The target is a polyketide cyclase/dehydrase from Alphaproteobacteria.

Target sequence: MPTNLETLVHIAAPAIAVFARLDDQTRLGAHMERPSPMMGGGRMTFEFDGRRGQAIGSHIKMGGSAFGISLYVDEVVTEREPPRRKAWETVGHPRLLVVGAYRMGFDITPVAGGSDLRVWIAYNLPPGLLGRWLGPFLAPFYAKWCVGQMARDAATYFAQSHSL

Starting minibinder sequence: GRELSEEEMVAIVRAMLRAFKRETDGEDVYFKINVEGLEVEVRFDANGSVDEEEFIEAFRRALRAYRSR

The two are predicted to dock like this:
Amino acid sequence: MPTNLETLVHIAAPAIAVFARLDDQTRLGAHMERPSPMMGGGRMTFEFDGRRGQAIGSHIKMGGSAFGISLYVDEVVTEREPPRRKAWETVGHPRLLVVGAYRMGFDITPVAGGSDLRVWIAYNLPPGLLGRWLGPFLAPFYAKWCVGQMARDAATYFAQSHSL
Amino acid sequence: GRELSEEEMVAIVRAMLRAFKRETDGEDVYFKINVEGLEVEVRFDANGSVDEEEFIEAFRRALRAYRSR
Repeated sequence: MPTNLETLVHIAAPAIAVFARLDDQTRLGAHMERPSPMMGGGRMTFEFDGRRGQAIGSHIKMGGSAFGISLYVDEVVTEREPPRRKAWETVGHPRLLVVGAYRMGFDITPVAGGSDLRVWIAYNLPPGLLGRWLGPFLAPFYAKWCVGQMARDAATYFAQSHSL
Repeated sequence: GRELSEEEMVAIVRAMLRAFKRETDGEDVYFKINVEGLEVEVRFDANGSVDEEEFIEAFRRALRAYRSR
């Protein structure tokens, strides 16, 4: 049974603009591309197919490291309904430190003054003894950080765009 | 990959707790962690404190209990 986490944020921008920003997976996953303490100073880089994660069935591949350990994940877009929602999930056997197979996505609800953004993850723990021990203790922190950073990066972007 | 020693695993746990505390300082956060039937509750409060050493000791206890099964 997967563990579910989400975060909610209000963004002072229309749903179509919010969706367009987040539909670019490099922007959505920017927290993974920059070195961070949550990655032990490591980072990941993206590899896209021809549809660049912007169509159902499109693949988003990421490789890199955390804490000196090689990581790899292949994701496929499973739902895409502009401007309201998008979802993707892991394919095959991810090579990750604290989470195993997961599904992620976002939902955008138009409201007065802009949009409410929900970013969510449903994850399993990794297989094997390493994942069995590090996963249960660290996955909640990592998952909370991931969805939080995705939501915060979007909110920061639109707050800065108001200044222009 | 190779298997990590207990001390290598503890180092990763410690590093990630410190990073998480930095990234989420001031948020109230609650987790319930289940490992092989052992349940551990973890709370962060508005003052930002998981006792790092208590969390690490819980991790060591769970790992050692598994090895003794």

All structures and binding outcomes here are computed predictions, and none has been measured.

Q: Is M9Q worth making in the binder?

A: Probably, yes. A gain in binding is predicted. In the binder's first helix, glutamine rests against target L134 just as methionine did. Binder I12 and F59 now reach L134 too, and the backbone of binder A62 gains a hydrogen bond to target W133. The benefit may come from this closer fit nearby. M9Q is carried forward.

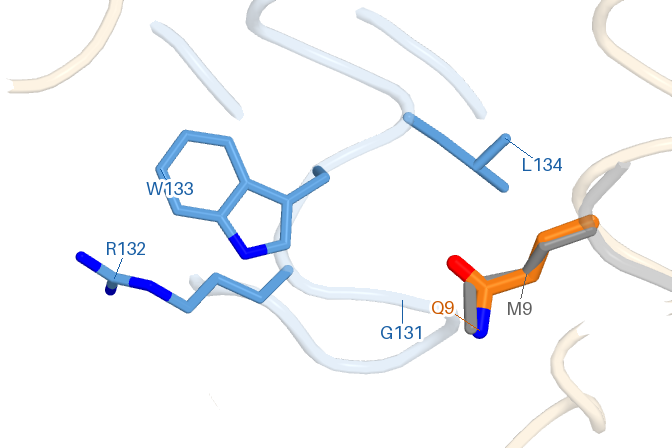
M9Q near target R132, W133 and L134, with the old side chain in gray, the new one in orange and target residues in blue. Dashes in these pictures mark polar contacts in a single prediction; the description keeps to bonds found in a majority of the models.

Q: Is the variant with Q9I and Y66W a weaker or stronger partner for the target?

A: Much weaker, the prediction suggests. Binder Q9 lay against target L134, and Y66, in the second helix, against target R132 and W133. The variant cannot be placed reliably on the target. Branched isoleucine or bulky tryptophan could crowd this patch, but their effects cannot be separated.

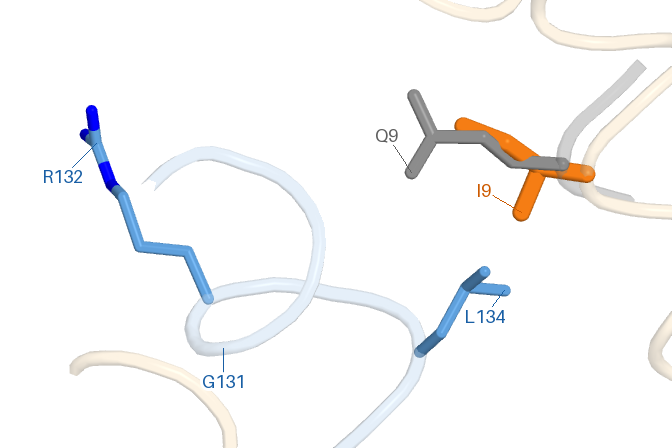
Q9I, shown with target G131, R132 and L134.

Q: Is the variant with E23Q and A62N a stronger or weaker binder than the best design so far?

A: Far weaker, as modelled. Binder E23, in the first helix, touched target W145, while A62, in the second, nestled against target W133 and F137. No dependable binding arrangement emerges. Asparagine may be too large and polar beside those rings, though removing the charge at 23 could also matter.

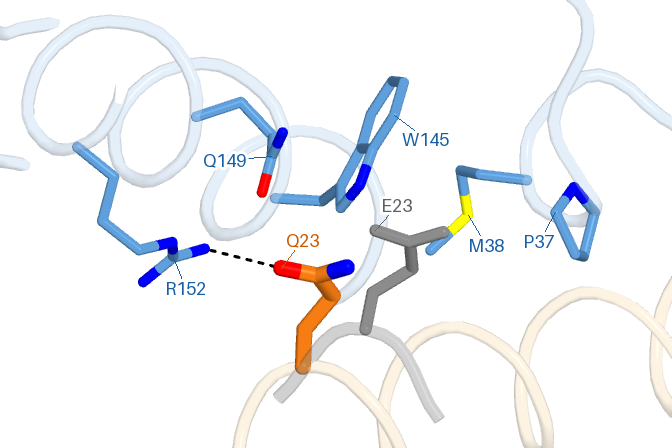
E23Q, shown with target M38, W145, Q149 and R152.

Q: With F20E, does the binder become less sticky toward the target?

A: Yes, it is predicted to be far less sticky. From the first helix, binder F20 contacted target M38, F141, K144 and W145, and without it the complex is uncertain. Glutamate probably fails to replace the ring because it brings a charge into a largely oily pocket.

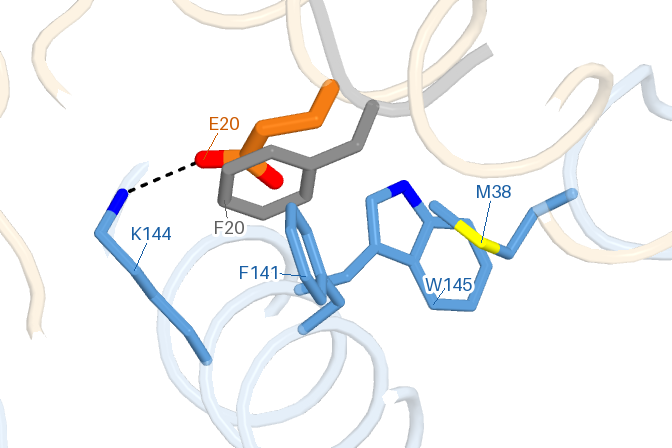
F20E, shown with target M38, F141, K144 and W145.

Q: Say we engineer V42I into the binder. Gain, loss, or no real change in binding?

A: No real change is expected. Either side chain reaches target F141 from the binder's second strand, so the extra methyl group seems to add little. The hydrogen bond from binder A62 to target W133 disappears without evident cost. The design keeps V42.

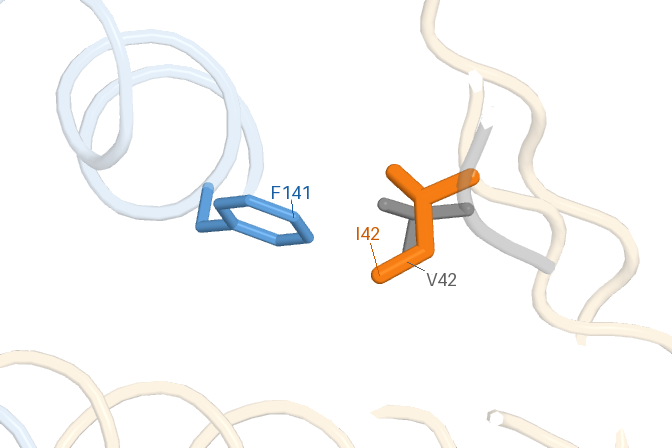
V42I, shown with target F141.

Q: Are A15P and E36L worth making together?

A: Probably not; binding is predicted to fall steeply. Binder A15 sat against target F67, and E36, in a binder loop, formed a salt bridge with target R132. The model finds no convincing fit for the variant. Proline can disrupt the first helix and leucine cannot form a salt bridge, so either could be responsible.

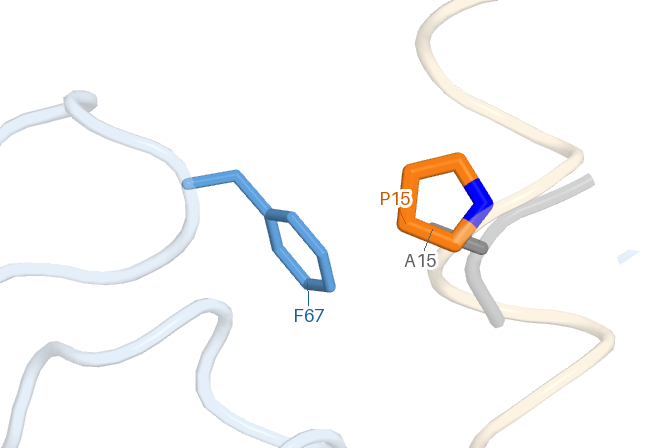
A15P, shown with target F67.

Q: Is the E36F variant a weaker or stronger partner for the target?

A: Much weaker, by prediction. This time the binder loses its salt bridge to target R132 with no other mutation, and its placement again becomes unreliable. An acidic side chain apparently suits this spot better than a hydrophobic one.

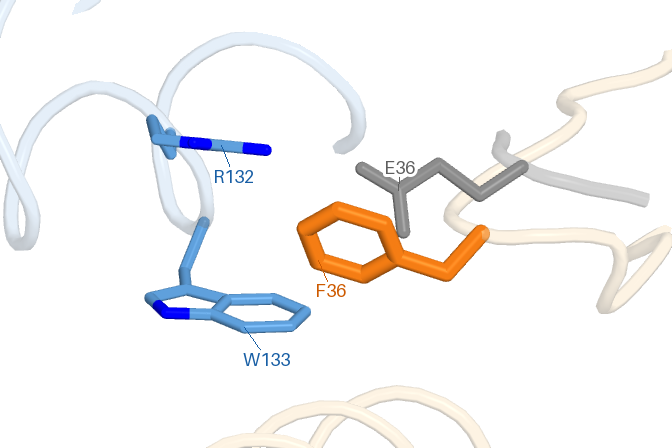
E36F, shown with target R132 and W133.

Q: Is the E27M variant a stronger or weaker binder than the best design so far?

A: Far weaker, in the computed result. Binder E27, in the loop after the first helix, formed a salt bridge with target R152. Methionine is similarly flexible but uncharged, and the variant has no well-defined position on the target. The negative charge is probably what counts.

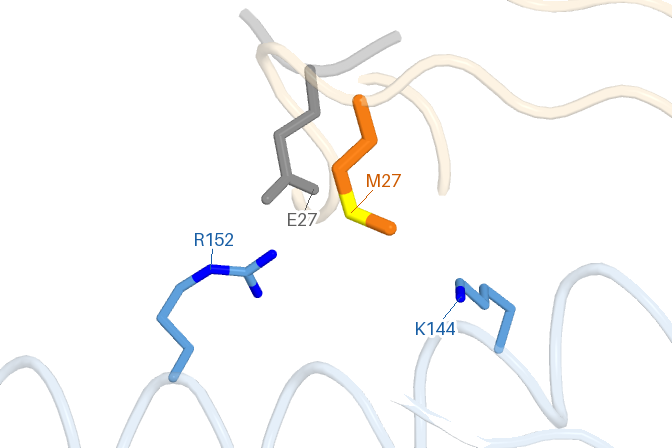
E27M, shown with target K144 and R152.

Q: With A62E and Y66H, does the binder become less sticky toward the target?

A: Yes, a large drop is predicted. Binder A62 lay against target W133 and F137, with a backbone hydrogen bond to W133, while Y66 covered target R132 and W133. No trustworthy complex results. Glutamate may fit poorly against aromatic rings, as suspected for asparagine, but histidine could share the blame.

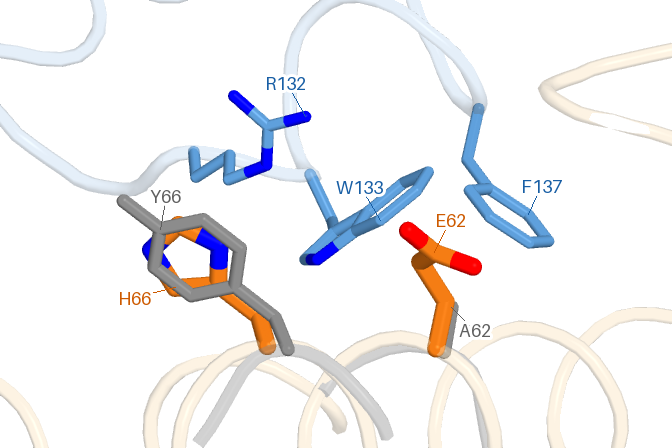
A62E and Y66H with target R132, W133 and F137, the variant laid onto the earlier design's pose.

Q: Say we engineer Q9Y into the binder. Gain, loss, or no real change in binding?

A: A large predicted loss. Binder Q9 touched target L134, but with tyrosine there the binding geometry is unresolved. Taken with methionine, glutamine and, less conclusively, isoleucine, this suggests that position 9 needs a slim, flexible side chain.

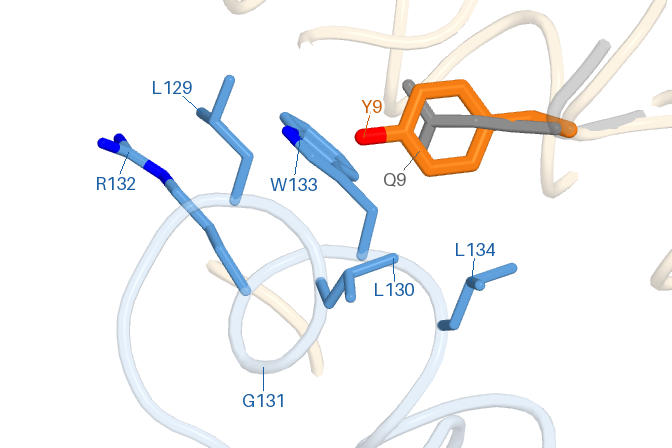
Q9Y, shown with target residues L129 through L134.

Q: Are T24N and Y66T worth making together?

A: Probably, yes. Binding is expected to improve. Binder T24, in a loop, had no consistent target contact, and asparagine only grazes target K144. At 66, threonine gives up tyrosine's contact with target R132 but stays against W133 and hydrogen-bonds to it. Binder I12 loses touch with target L134. The new hydrogen bond is a plausible cause of the gain, though neither mutation is tested alone. Both are carried forward.

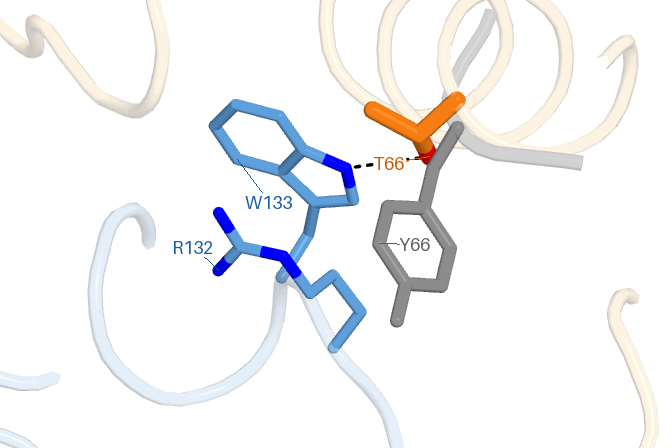
Y66T, shown with target R132 and W133.

Q: Is the D28V variant a weaker or stronger partner for the target?

A: Stronger, the model suggests. Binder D28, in the loop before the first strand, made no lasting target contact, and valine merely brushes target K144. Nearby, however, binder V29 gains contact with target F141 and binder F31 with target F137, while binder L38 leaves target W133. Valine may act indirectly, settling the strand against the target's aromatic rings. D28V is carried forward.

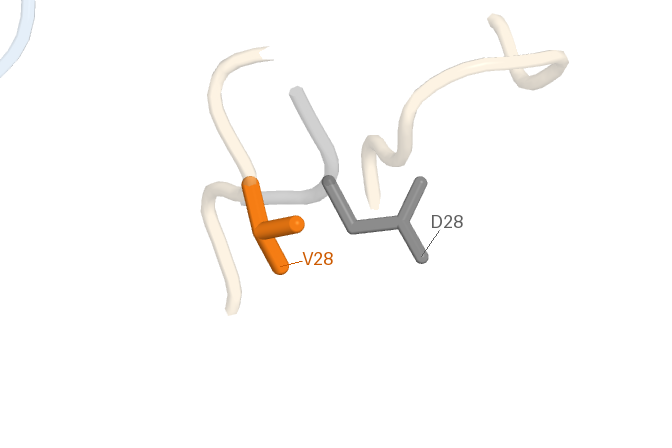
D28V, with the old binder laid onto the new pose and no target residue close enough to be drawn.

Q: Is the F20W variant a stronger or weaker binder than the best design so far?

A: Weaker, as predicted. Tryptophan meets the same target residues as phenylalanine, M38, F141 and W145, while distant binder E3 loses contact with target L130. The local contacts do not explain the drop, though the larger ring may shift the binder. The design keeps F20.

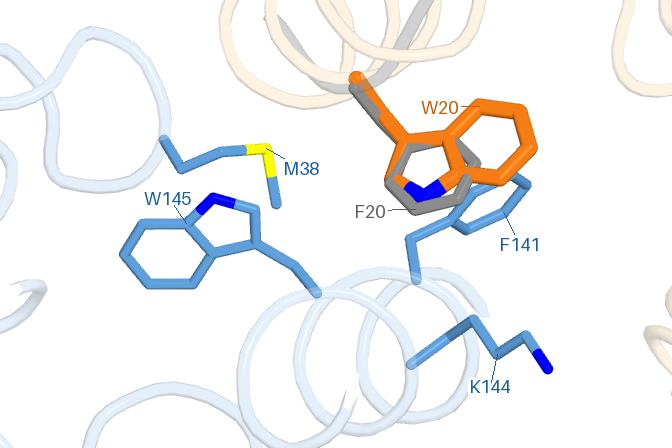
F20W, shown with target M38, F141, K144 and W145.

Q: With F31W, does the binder become less sticky toward the target?

A: Yes, it is expected to be less sticky. In the first strand, binder F31 lay against target F137, P140 and F141. Tryptophan adds a hydrogen bond to the backbone of target P136 but loses F137, and binder V29 loses target F141. The bond apparently cannot make up for the lost hydrophobic contact.

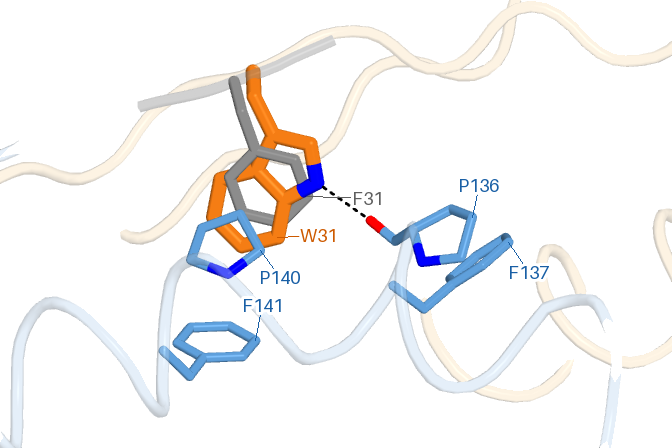
F31W, shown with target P136, F137, P140 and F141.

Q: Say we engineer E27Q and F59W into the binder. Gain, loss, or no real change in binding?

A: A large loss is computed. In the best design so far, binder E27 forms salt bridges with target K144 and R152, and F59, in the second helix, fits against target W133, L134 and F137. The variant's placement is doubtful. Losing the charge echoes E27M, but crowding by tryptophan may also contribute.

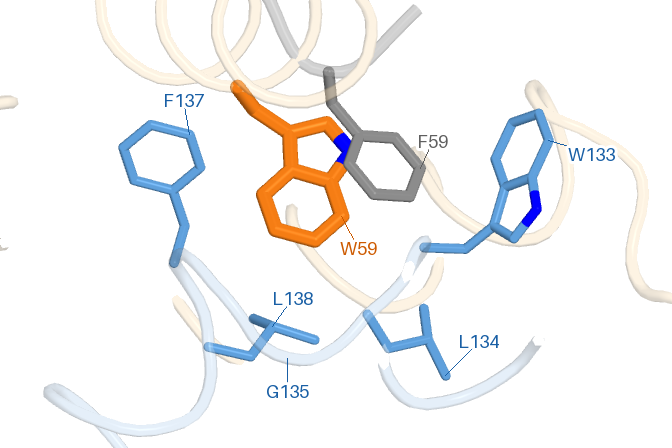
F59W, shown with target W133, L134, F137 and L138.

Q: Is L4E worth making in the binder?

A: Probably not; predicted binding falls sharply. Near the binder's N terminus, L4 rested against target I69 and L130 and shared a backbone hydrogen bond with L130. With glutamate, no reliable complex is found. Leucine probably anchors this loop on a hydrophobic patch that disfavors a charge.

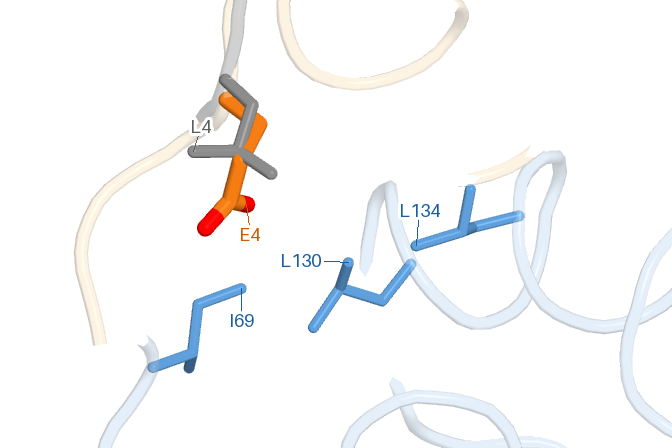
L4E, shown with target I69, L130 and L134.

Q: Is the variant with I12L and I33F a weaker or stronger partner for the target?

A: Much weaker, according to the prediction. In the first helix, leucine at 12 keeps target F67 and adds L134. In the first strand, phenylalanine at 33 keeps target P136 and F137 but loses W133. Binder E23 gains contact with target W145 and V40 with F137, yet binder V29 loses target F141 and F31 loses F137. The larger ring may displace the strand, although neither mutation is isolated and the contacts do not fully explain so large a drop.

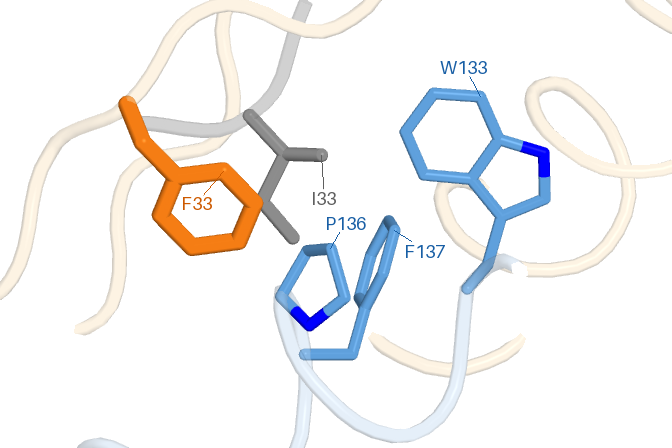
I33F, shown with target W133, P136 and F137.

The best design overall carries M9Q, T24N, D28V and Y66T. It has a confidently modelled interface and is predicted to bind far better than the starting design.

Final sequence: GRELSEEEQVAIVRAMLRAFKRENDGEVVYFKINVEGLEVEVRFDANGSVDEEEFIEAFRRALRATRSR

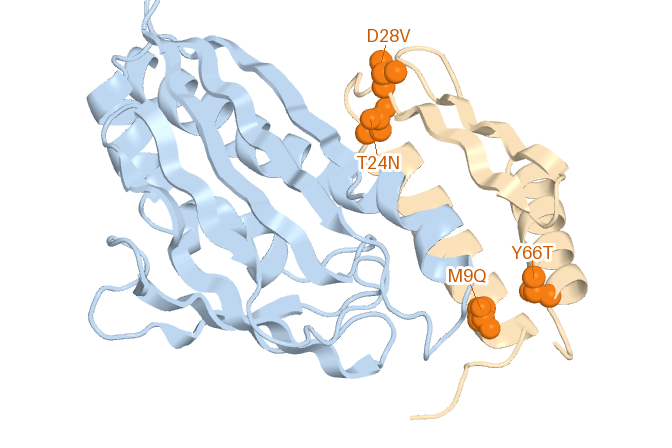
The final complex, with the target in pale blue, the binder in pale orange and side chains that differ from the start as orange spheres.

The predictions favor a binder that covers the target's hydrophobic helical surface, especially W133, F137 and F141, with closely fitting nonpolar side chains. Binder F20, V29, F31, I33, F55, F59 and A62 supply much of that cover, while I12, A15, M16 and A19 meet the target loops bearing P37, M38 and F67. Phenylalanine is preferred to tryptophan at binder positions 20 and 31, position 42 accepts valine or isoleucine, and position 4 favors leucine against target I69 and L130.

Around this core, the predictions favor an acidic binder residue at 27, facing target K144 and R152. They also favor keeping E36, although its earlier salt bridge with target R132 is not evident in the final model. Flexible glutamine suits binder position 9, valine suits 28, and N24 with T66 is favored as a pair, with threonine hydrogen-bonding to target W133.

The changes to avoid, on these predictions, are a negative charge at binder position 4 or 20, removal of the acid at 27 or 36, and a bulky ring at 9. Proline at 15 and larger side chains at 33, 59 or 62 are also suspect, though each appears only alongside another mutation.